The binder in this study covers a largely helical surface of a metalloregulator ArsR/SmtB family transcription factor from an Omnitrophica bacterium. Aliphatic side chains lie there among polar and basic ones. The binder is a nanobody (VHH) of 113 residues. Everything said here about its structures and binding comes from computational prediction, not measurement.

Target sequence: MELKRLRQILKALGDDTRLRIINLLKTRRLTVKEIHSALKISQPAASKHLITLRLLKIVNDKREGNFIYYSLSKDPEIEKIISFIFEEFKNLPAFVNDREKLGFAPLR

Starting nanobody: QVQLQESGGGLVQAGGSLRLSCAASGNGMHVNNNGWYRQAPGKEREFVAAILHHIGPVYADSVKGRFTISRDNAKNTVYLQMNSLKPEDTAVYYCASYEHIYWGQGTQVTVSS

Modelled complex:
Amino acid sequence: MELKRLRQILKALGDDTRLRIINLLKTRRLTVKEIHSALKISQPAASKHLITLRLLKIVNDKREGNFIYYSLSKDPEIEKIISFIFEEFKNLPAFVNDREKLGFAPLR
Amino acid sequence: QVQLQESGGGLVQAGGSLRLSCAASGNGMHVNNNGWYRQAPGKEREFVAAILHHIGPVYADSVKGRFTISRDNAKNTVYLQMNSLKPEDTAVYYCASYEHIYWGQGTQVTVSS
């Protein structure tokens, strides 16, 4: 990994909303609708952050039928960075609260 | 109402340069999170470059080192400087706003060999 890429990944992770999105995606793949509903933010706001994460290859998107699903990248370096951060901090109150709101997702 | 207007396309010889502009208009319009995409005939639209708020520019591998994205916040305008152009760069180029999930109408770039 080049230093510029590491810097851009760290800058992308330095955002409350993007950290909350990554926390939700650790549970399963999700649509934009599920993410913005769980986080209580507008759909355009969620889409903006998801586009940022996708362009930096921190998440992937895949069309299945009428839906686009987002999932965490399988790149080993990205997995290690996310694991390092979230293994210790997965139980921050904001992260716990966000995961609880996924319990109302239409596909549950 | 939010609008994006691309300009600066045209015909250029291989090895030449063009600068595309994307002027954003509308109340509350910002050029904080914007990108350029392109579509050649018979192909899917593909990513070219983006400028991301507080993160900086991101480029497709095929244009890295040749293209530079920039912005002028005072003019609400995003630019794409395209150097060392190749026939493979021939496409309609579209400006996008990630804030509003909106596309411009496109500007044609044609690179002759």

Residues are numbered sequentially along each chain, not by an antibody scheme. In the starting model, the binder's CDR2 loop sets Leu52 against target Thr52 and Ile55 against target Gln8, Lys11, Ala12 and Leu56, while the backbone of its Pro57 hydrogen-bonds to Gln8. In CDR3, Tyr98 rests on target Ile51 and Leu55, Glu99 forms a salt bridge with target Lys48, and Ile101 touches target Ser47. Framework Phe47 also meets target Leu55.

Each candidate adds mutations to the reference, the best design so far, and is compared with it.

## Candidate 1: H53G

H53G is predicted to strengthen binding. Neither histidine nor glycine at this CDR2 position makes a lasting contact with the target, but the neighboring Leu52 gains one with target Leu55. Glycine allows backbone angles that other residues resist, so the loop may settle more comfortably. This candidate becomes the reference.

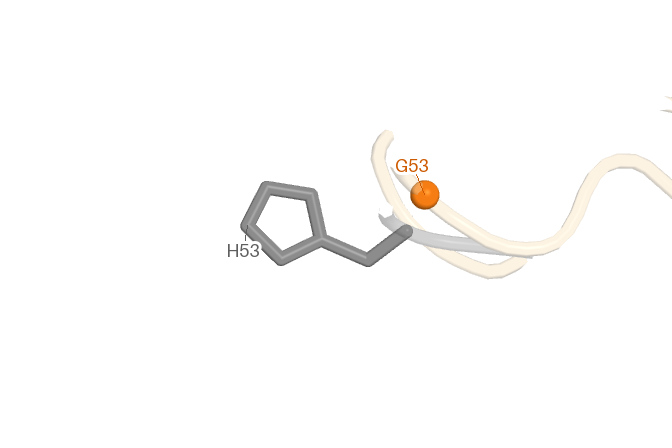
H53G, with the old side chain in gray and the new residue in orange; target residues, blue in these close-ups, are too distant to appear. Throughout, dashed lines are the polar contacts of just the one model drawn; only those that persist from model to model count as bonds in the text.

## Candidate 2: L52T + I55L + Y98H

With L52T + I55L + Y98H, predicted binding is much weaker, and no reliable pose emerges. The three original residues together cover the target's Ile51, Thr52, Leu55 and Leu56, along with the area around Ala12. Threonine and histidine offer less nonpolar surface, and leucine branches differently from isoleucine; any of these could matter.

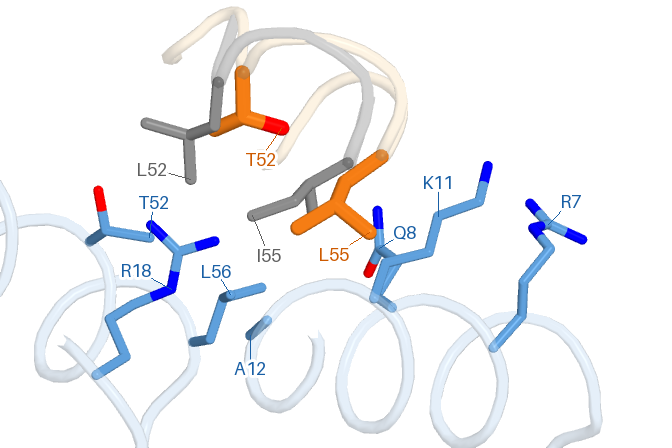
I55L and L52T, overlaid on the reference pose, with target Gln8, Lys11, Ala12, Thr52 and Leu56.

## Candidate 3: I55G + Y98G + H100G

Predicted affinity falls sharply with I55G + Y98G + H100G, leaving the binder's placement uncertain. His100 has no steady contact to lose, but Ile55 and Tyr98 anchor CDR2 and CDR3 against the target. Glycines would remove that packing and probably loosen both loops.

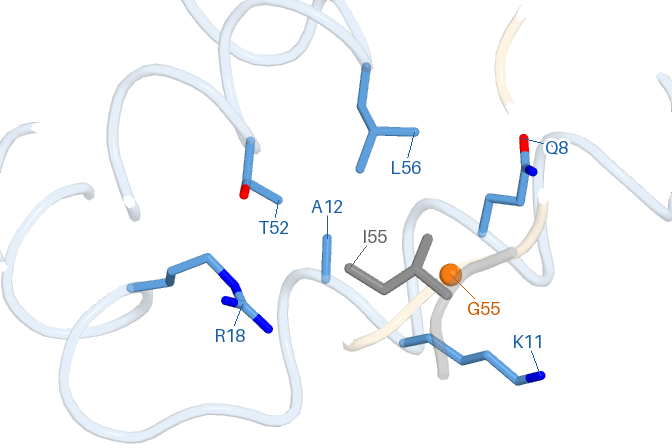
I55G, overlaid on the reference pose, with target Gln8, Lys11, Ala12 and Leu56.

## Candidate 4: A50F + L52R + V58Y

A50F + L52R + V58Y makes a far poorer predicted binder, with no dependable model of the complex. In CDR2, Ala50 and Val58 only graze target Leu55, and aromatic rings may overfill the space there. Arginine also puts a charge where Leu52 lies against the target's leucines.

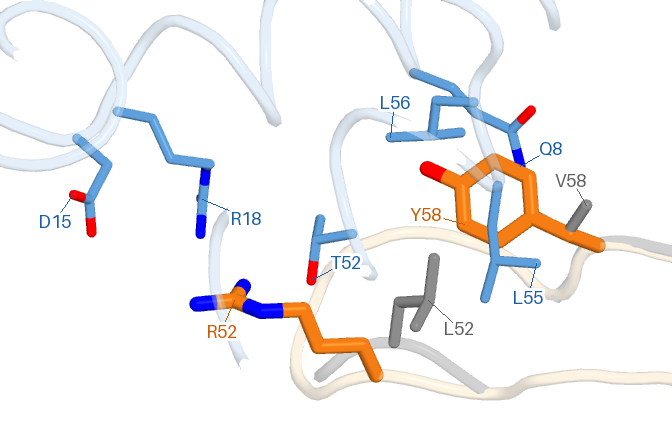
L52R and V58Y, overlaid on the reference pose, with target Gln8, Arg18, Thr52, Leu55 and Leu56.

## Candidate 5: A50T + L52P + Y98D

The combination A50T + L52P + Y98D is predicted to be strongly deleterious, and its pose is unresolved. All three original residues touch target Leu55, Ala50 only lightly. Threonine and aspartate would make the surroundings of that leucine more polar, while proline could distort CDR2.

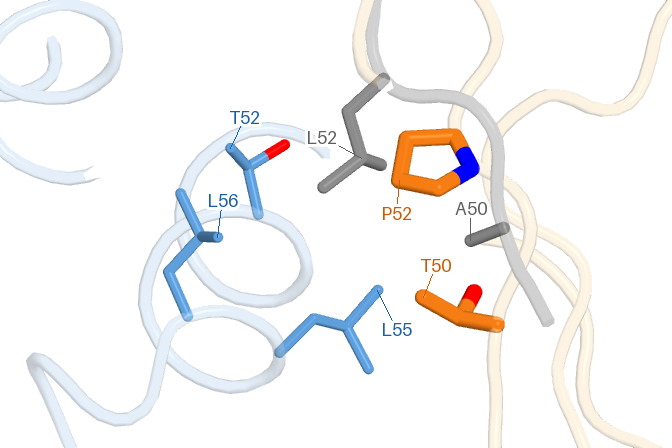
L52P and A50T with target Thr52, Leu55 and Leu56.

## Candidate 6: L52Y + I55D + Y98W

L52Y + I55D + Y98W is predicted to weaken binding greatly. No convincing complex is modelled. Aspartate might seem a partner for target Lys11, but the isoleucine it replaces also contacts target Ala12 and Leu56, where burying a charge would be costly. The bulkier residues at binder positions 52 and 98 may add crowding.

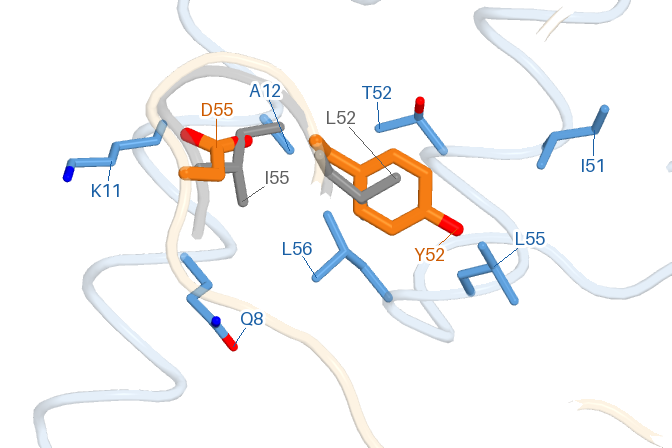
I55D and L52Y, overlaid on the reference pose, with target Lys11, Ala12, Thr52, Leu55 and Leu56.

## Candidate 7: I55G + Y98G + E99N

For I55G + Y98G + E99N, predicted binding is again far weaker, without a settled pose. The two glycines remove the same packing side chains as in candidate 3, and neutral asparagine cannot keep the salt bridge to target Lys48. The individual costs cannot be separated.

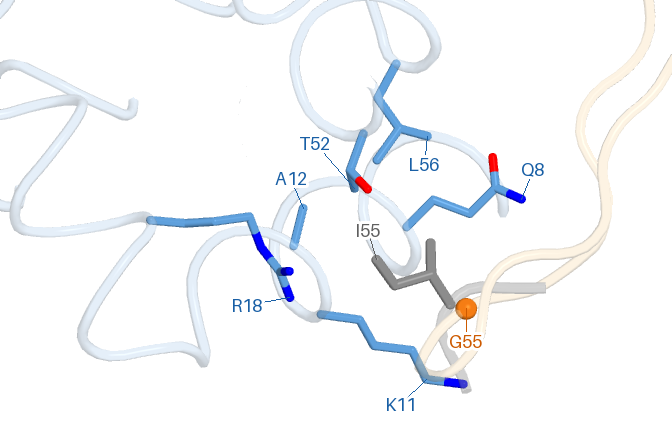
I55G, overlaid on the reference pose, with target Gln8, Lys11, Ala12 and Leu56.

## Candidate 8: I55L

I55L alone causes a large fall in predicted affinity, and the pose becomes unreliable. Leucine matches isoleucine in size and nearly in hydrophobicity, but branches one carbon farther from the backbone. The site formed by target Gln8, Lys11, Ala12 and Leu56 therefore appears to select for shape. This mutation could by itself account for candidate 2.

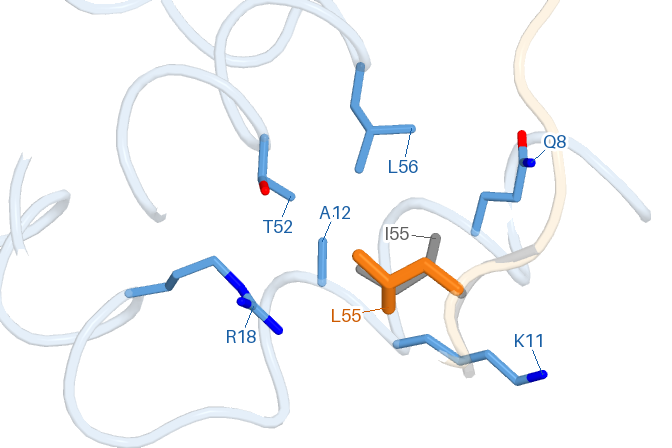
I55L with target Gln8, Lys11, Ala12 and Leu56.

## Candidate 9: I55G

I55G on its own is predicted to be highly deleterious, with no trustworthy placement of the binder. Glycine has no side chain to span the gap from target Ala12 to Leu56, and losing that bridge is the likely cause. Candidates 3 and 7 thus reveal little about their CDR3 mutations.

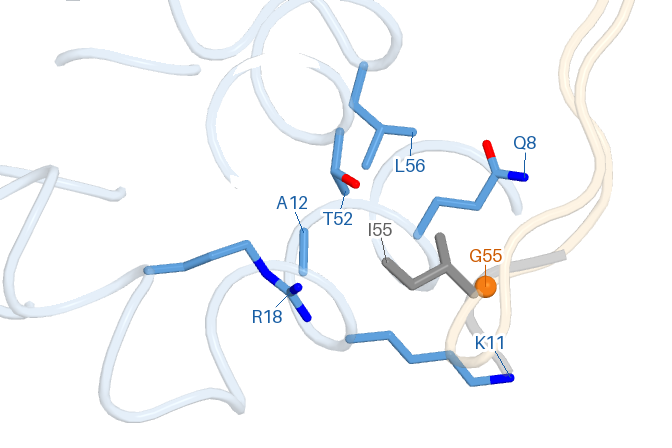
I55G, overlaid on the reference pose, with target Gln8, Lys11, Ala12 and Leu56.

## Candidate 10: L52E + G56I + E99N

L52E + G56I + E99N yields a much poorer predicted binder whose pose cannot be assigned. Glutamate brings a charge toward target Leu55 and Leu56, and isoleucine adds bulk where the binder's Gly56 just brushes target Gln8. Asparagine gives up the ionic pairing with target Lys48. Each is a plausible liability.

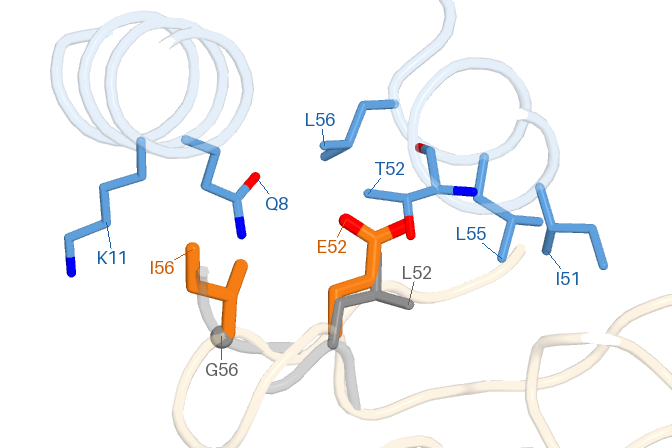
L52E and G56I, overlaid on the reference pose, with target Gln8, Thr52, Leu55 and Leu56.

## Candidate 11: L52Y + I55M + G56L

Predicted binding is weaker with L52Y + I55M + G56L, and the binder adopts a different pose. These CDR2 positions leave the patch around target Gln8 and Leu56. Tyr52 now meets target Thr27 and Arg99, Met55 lies against target Lys26, Thr27, Lys90 and Arg99, and the binder's Leu56 contacts target Asn91, including through a backbone hydrogen bond. The move suggests that the enlarged loop no longer suits its original site.

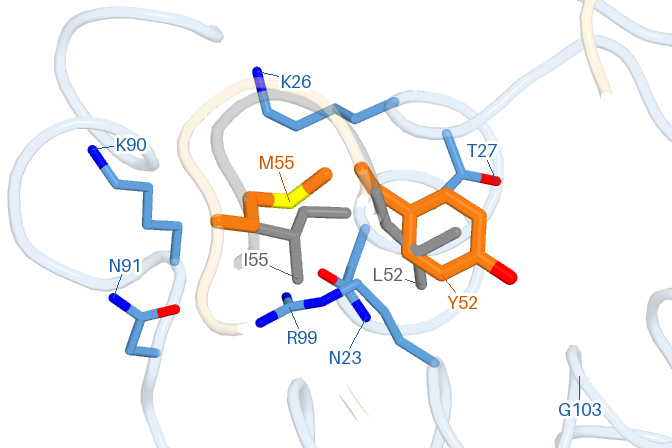
I55M and L52Y, with the reference binder overlaid on the new pose, near target Lys26, Thr27, Lys90 and Arg99.

## Candidate 12: I55G + V58K + Y98G

I55G + V58K + Y98G lowers predicted affinity steeply and gives no credible pose. The loss of Ile55 is a sufficient explanation. Removing the Tyr98 ring and placing lysine where Val58 skims target Gln8, Leu55 and Leu56 may add to the cost.

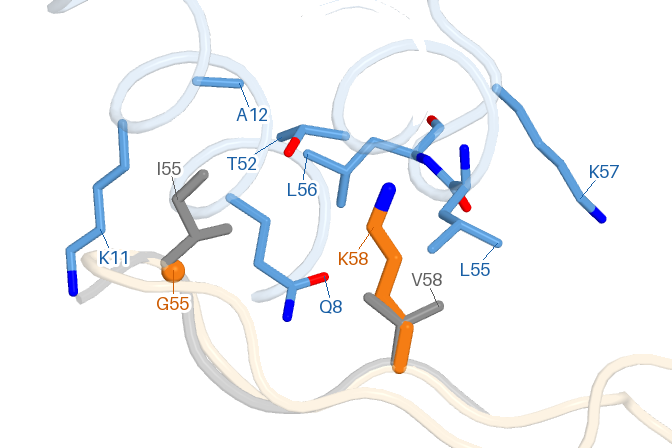
I55G and V58K, overlaid on the reference pose, with target Gln8, Ala12, Leu55, Leu56 and Lys57.

## Candidate 13: L52K + E99R + I101N

L52K + E99R + I101N is predicted to weaken binding severely, leaving the complex undefined. Lysine replaces a leucine in nonpolar contact, and arginine turns the attraction to target Lys48 into a likely repulsion. Ile101 only glances off target Ile51 in the reference, so the added positive charges are the more obvious suspects.

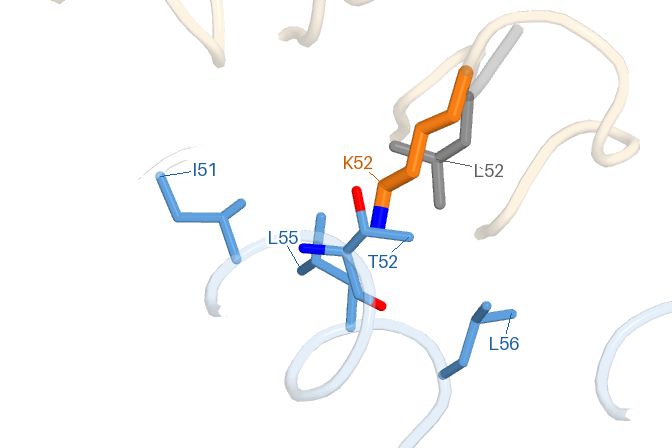
L52K, overlaid on the reference pose, with target Ile51, Thr52, Leu55 and Leu56.

## Candidate 14: P57T + Y98H + E99D

Predicted affinity rises with P57T + Y98H + E99D. Thr57 keeps the backbone hydrogen bond to target Gln8. Where tyrosine lay on target Ile51 and Leu55, His98 rests against target Lys48 and hydrogen-bonds to its backbone and to target Thr52. The shorter Asp99 loses the salt bridge but packs against target Pro44 and Lys48, and Ile101 also reaches Pro44.

CDR3 seems to find a better seat along this helix, although no single mutation can be credited. All three are carried into the new reference.

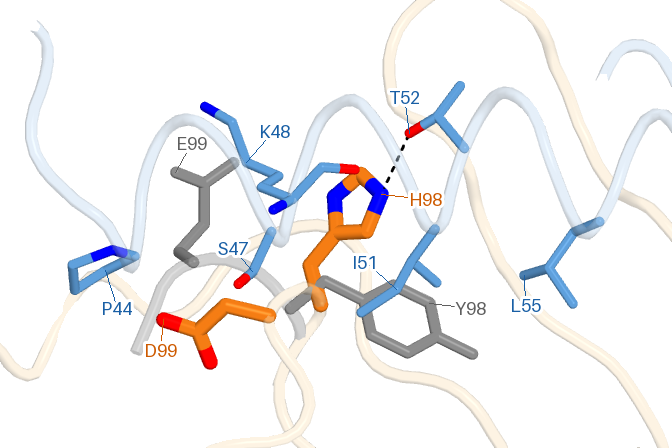
Y98H and E99D with target Pro44, Lys48, Ile51, Thr52 and Leu55.

## Candidate 15: L52H + I55M + D99K

With L52H + I55M + D99K, predicted binding is far weaker and no pose is well supported. Histidine is a more polar neighbor for target Leu56, and unbranched methionine is unlikely to reproduce the fit of Ile55. Lysine, replacing Asp99, would face a like charge on target Lys48.

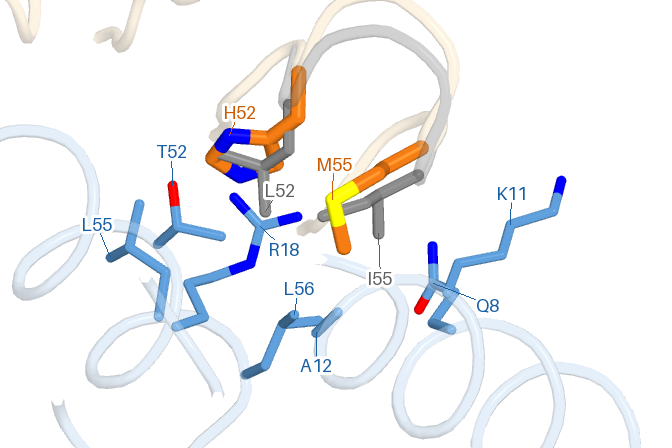
I55M and L52H, overlaid on the reference pose, with target Gln8, Lys11, Ala12, Leu55 and Leu56.

## Candidate 16: H98N + H100L + I101M

H98N + H100L + I101M gives a better predicted binder. Asn98 stays against target Lys48, though without the hydrogen bonds of histidine. Leu100 takes over the contact that His100 makes with target Ile51 in the reference, and Met101 replaces isoleucine on target Pro44.

The contacts alone do not explain the gain. Leucine may be a better nonpolar match for Ile51, and flexible methionine may mold to the proline ring, but neither is tested separately. This candidate becomes the reference.

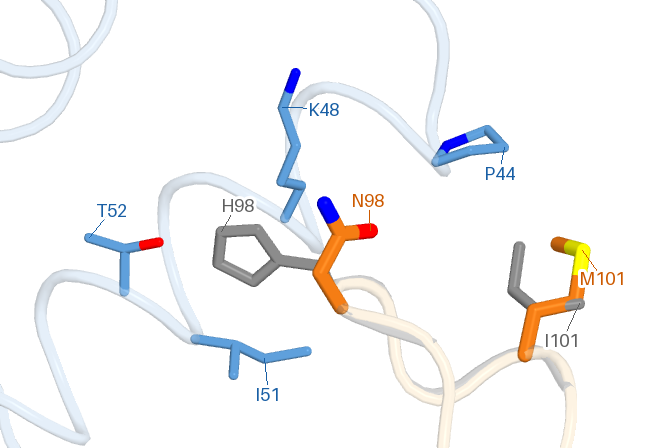
H98N and I101M with target Pro44, Lys48, Ile51 and Thr52.

## Candidate 17: G56V

The single mutation G56V is predicted to be very deleterious, and the binder has no clear position. Gly56 makes only a faint contact with target Gln8, so lost packing is an unlikely cause. It lies between Ile55 and Thr57, whose backbones both hydrogen-bond to Gln8, and the loop may need glycine's small size or conformational freedom there. That would also fit the results with isoleucine and leucine in candidates 10 and 11.

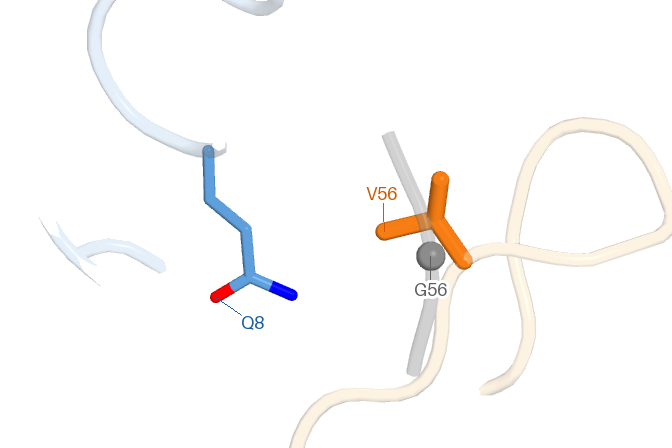
G56V, overlaid on the reference pose, with target Gln8.

## Candidate 18: I55G

I55G, now in the presence of the remodelled CDR3, again makes predicted binding much weaker and the pose uncertain. In the reference, Ile55 combines a backbone hydrogen bond to target Gln8 with its packing on Gln8, Lys11, Ala12 and Leu56. Glycine could in principle keep that bond, which points to the side chain as the essential part.

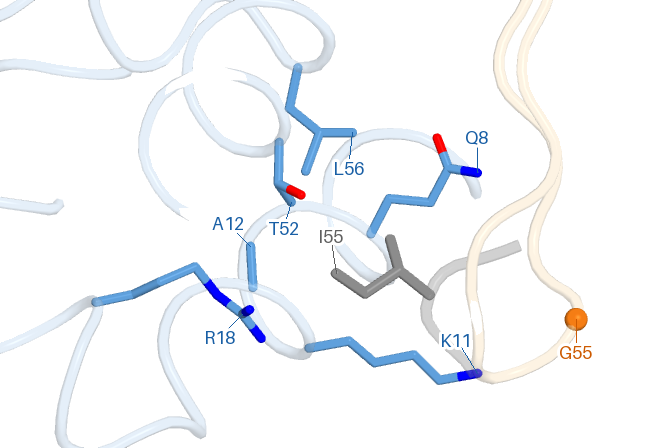
I55G, overlaid on the reference pose, with target Gln8, Lys11, Ala12 and Leu56.

## Candidate 19: L52Y + H54D + N98W

Predicted affinity drops heavily with L52Y + H54D + N98W, and no firm pose is found. In CDR2, His54 lies against target Lys11 and hydrogen-bonds to it through the backbone. Aspartate offers a complementary charge but less surface. Tyrosine and tryptophan may be too large beside target Leu56 and Lys48, respectively, so the effect of aspartate itself stays unknown.

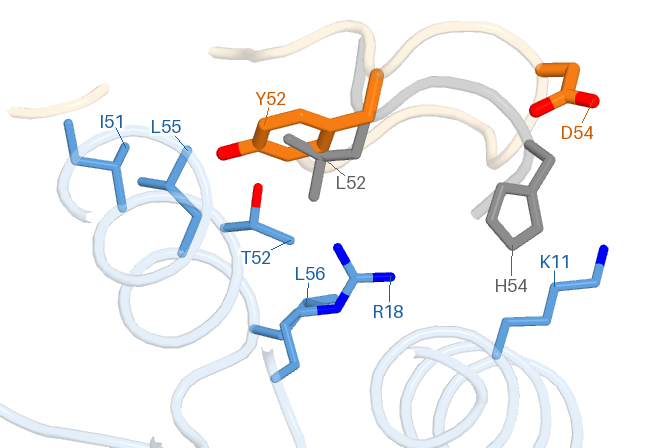
L52Y and H54D, overlaid on the reference pose, with target Lys11, Arg18, Thr52, Leu55 and Leu56.

## What the target asks of a binder

The best design is candidate 16, a far better predicted binder than the starting nanobody, with a confidently modelled interface. Relative to the start, it carries H53G + P57T + Y98N + E99D + H100L + I101M.

Its sequence: QVQLQESGGGLVQAGGSLRLSCAASGNGMHVNNNGWYRQAPGKEREFVAAILGHIGTVYADSVKGRFTISRDNAKNTVYLQMNSLKPEDTAVYYCASNDLMYWGQGTQVTVSS

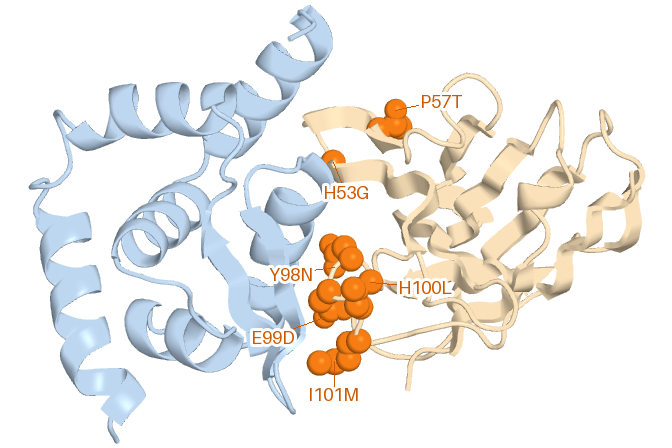
The final complex, with the target in pale blue, the binder in pale orange and the side chains that differ from the start as orange spheres.

In CDR2, the predictions favor a precise fit. Ile55 fills the site among target Gln8, Lys11, Ala12 and Leu56, and even leucine is a poor substitute. Glycine is preferred over valine at binder position 56 and over histidine at 53. The backbones of His54, Ile55 and Thr57 supply hydrogen bonds to target Lys11 and Gln8. Leu52, against target Leu56, is best kept, although it is only ever replaced alongside other mutations. From the framework, Phe47 covers target Leu55 and Asp61 forms a salt bridge with target Lys57; neither is tested by mutation.

CDR3 allows more variation. The favored arrangement sets the compact, polar Asn98 and acidic Asp99 against target Lys48, with nonpolar Leu100 on target Ile51 and Met101 on target Pro44. No particular salt bridge or hydrogen bond to Lys48 appears to be required.

The predictions argue most clearly against replacing the binder's Ile55 or enlarging its Gly56. On the less direct evidence of combined mutations, they also disfavor charged or bulky residues near the target's Leu55 and Leu56, and positive charge opposite its Lys48.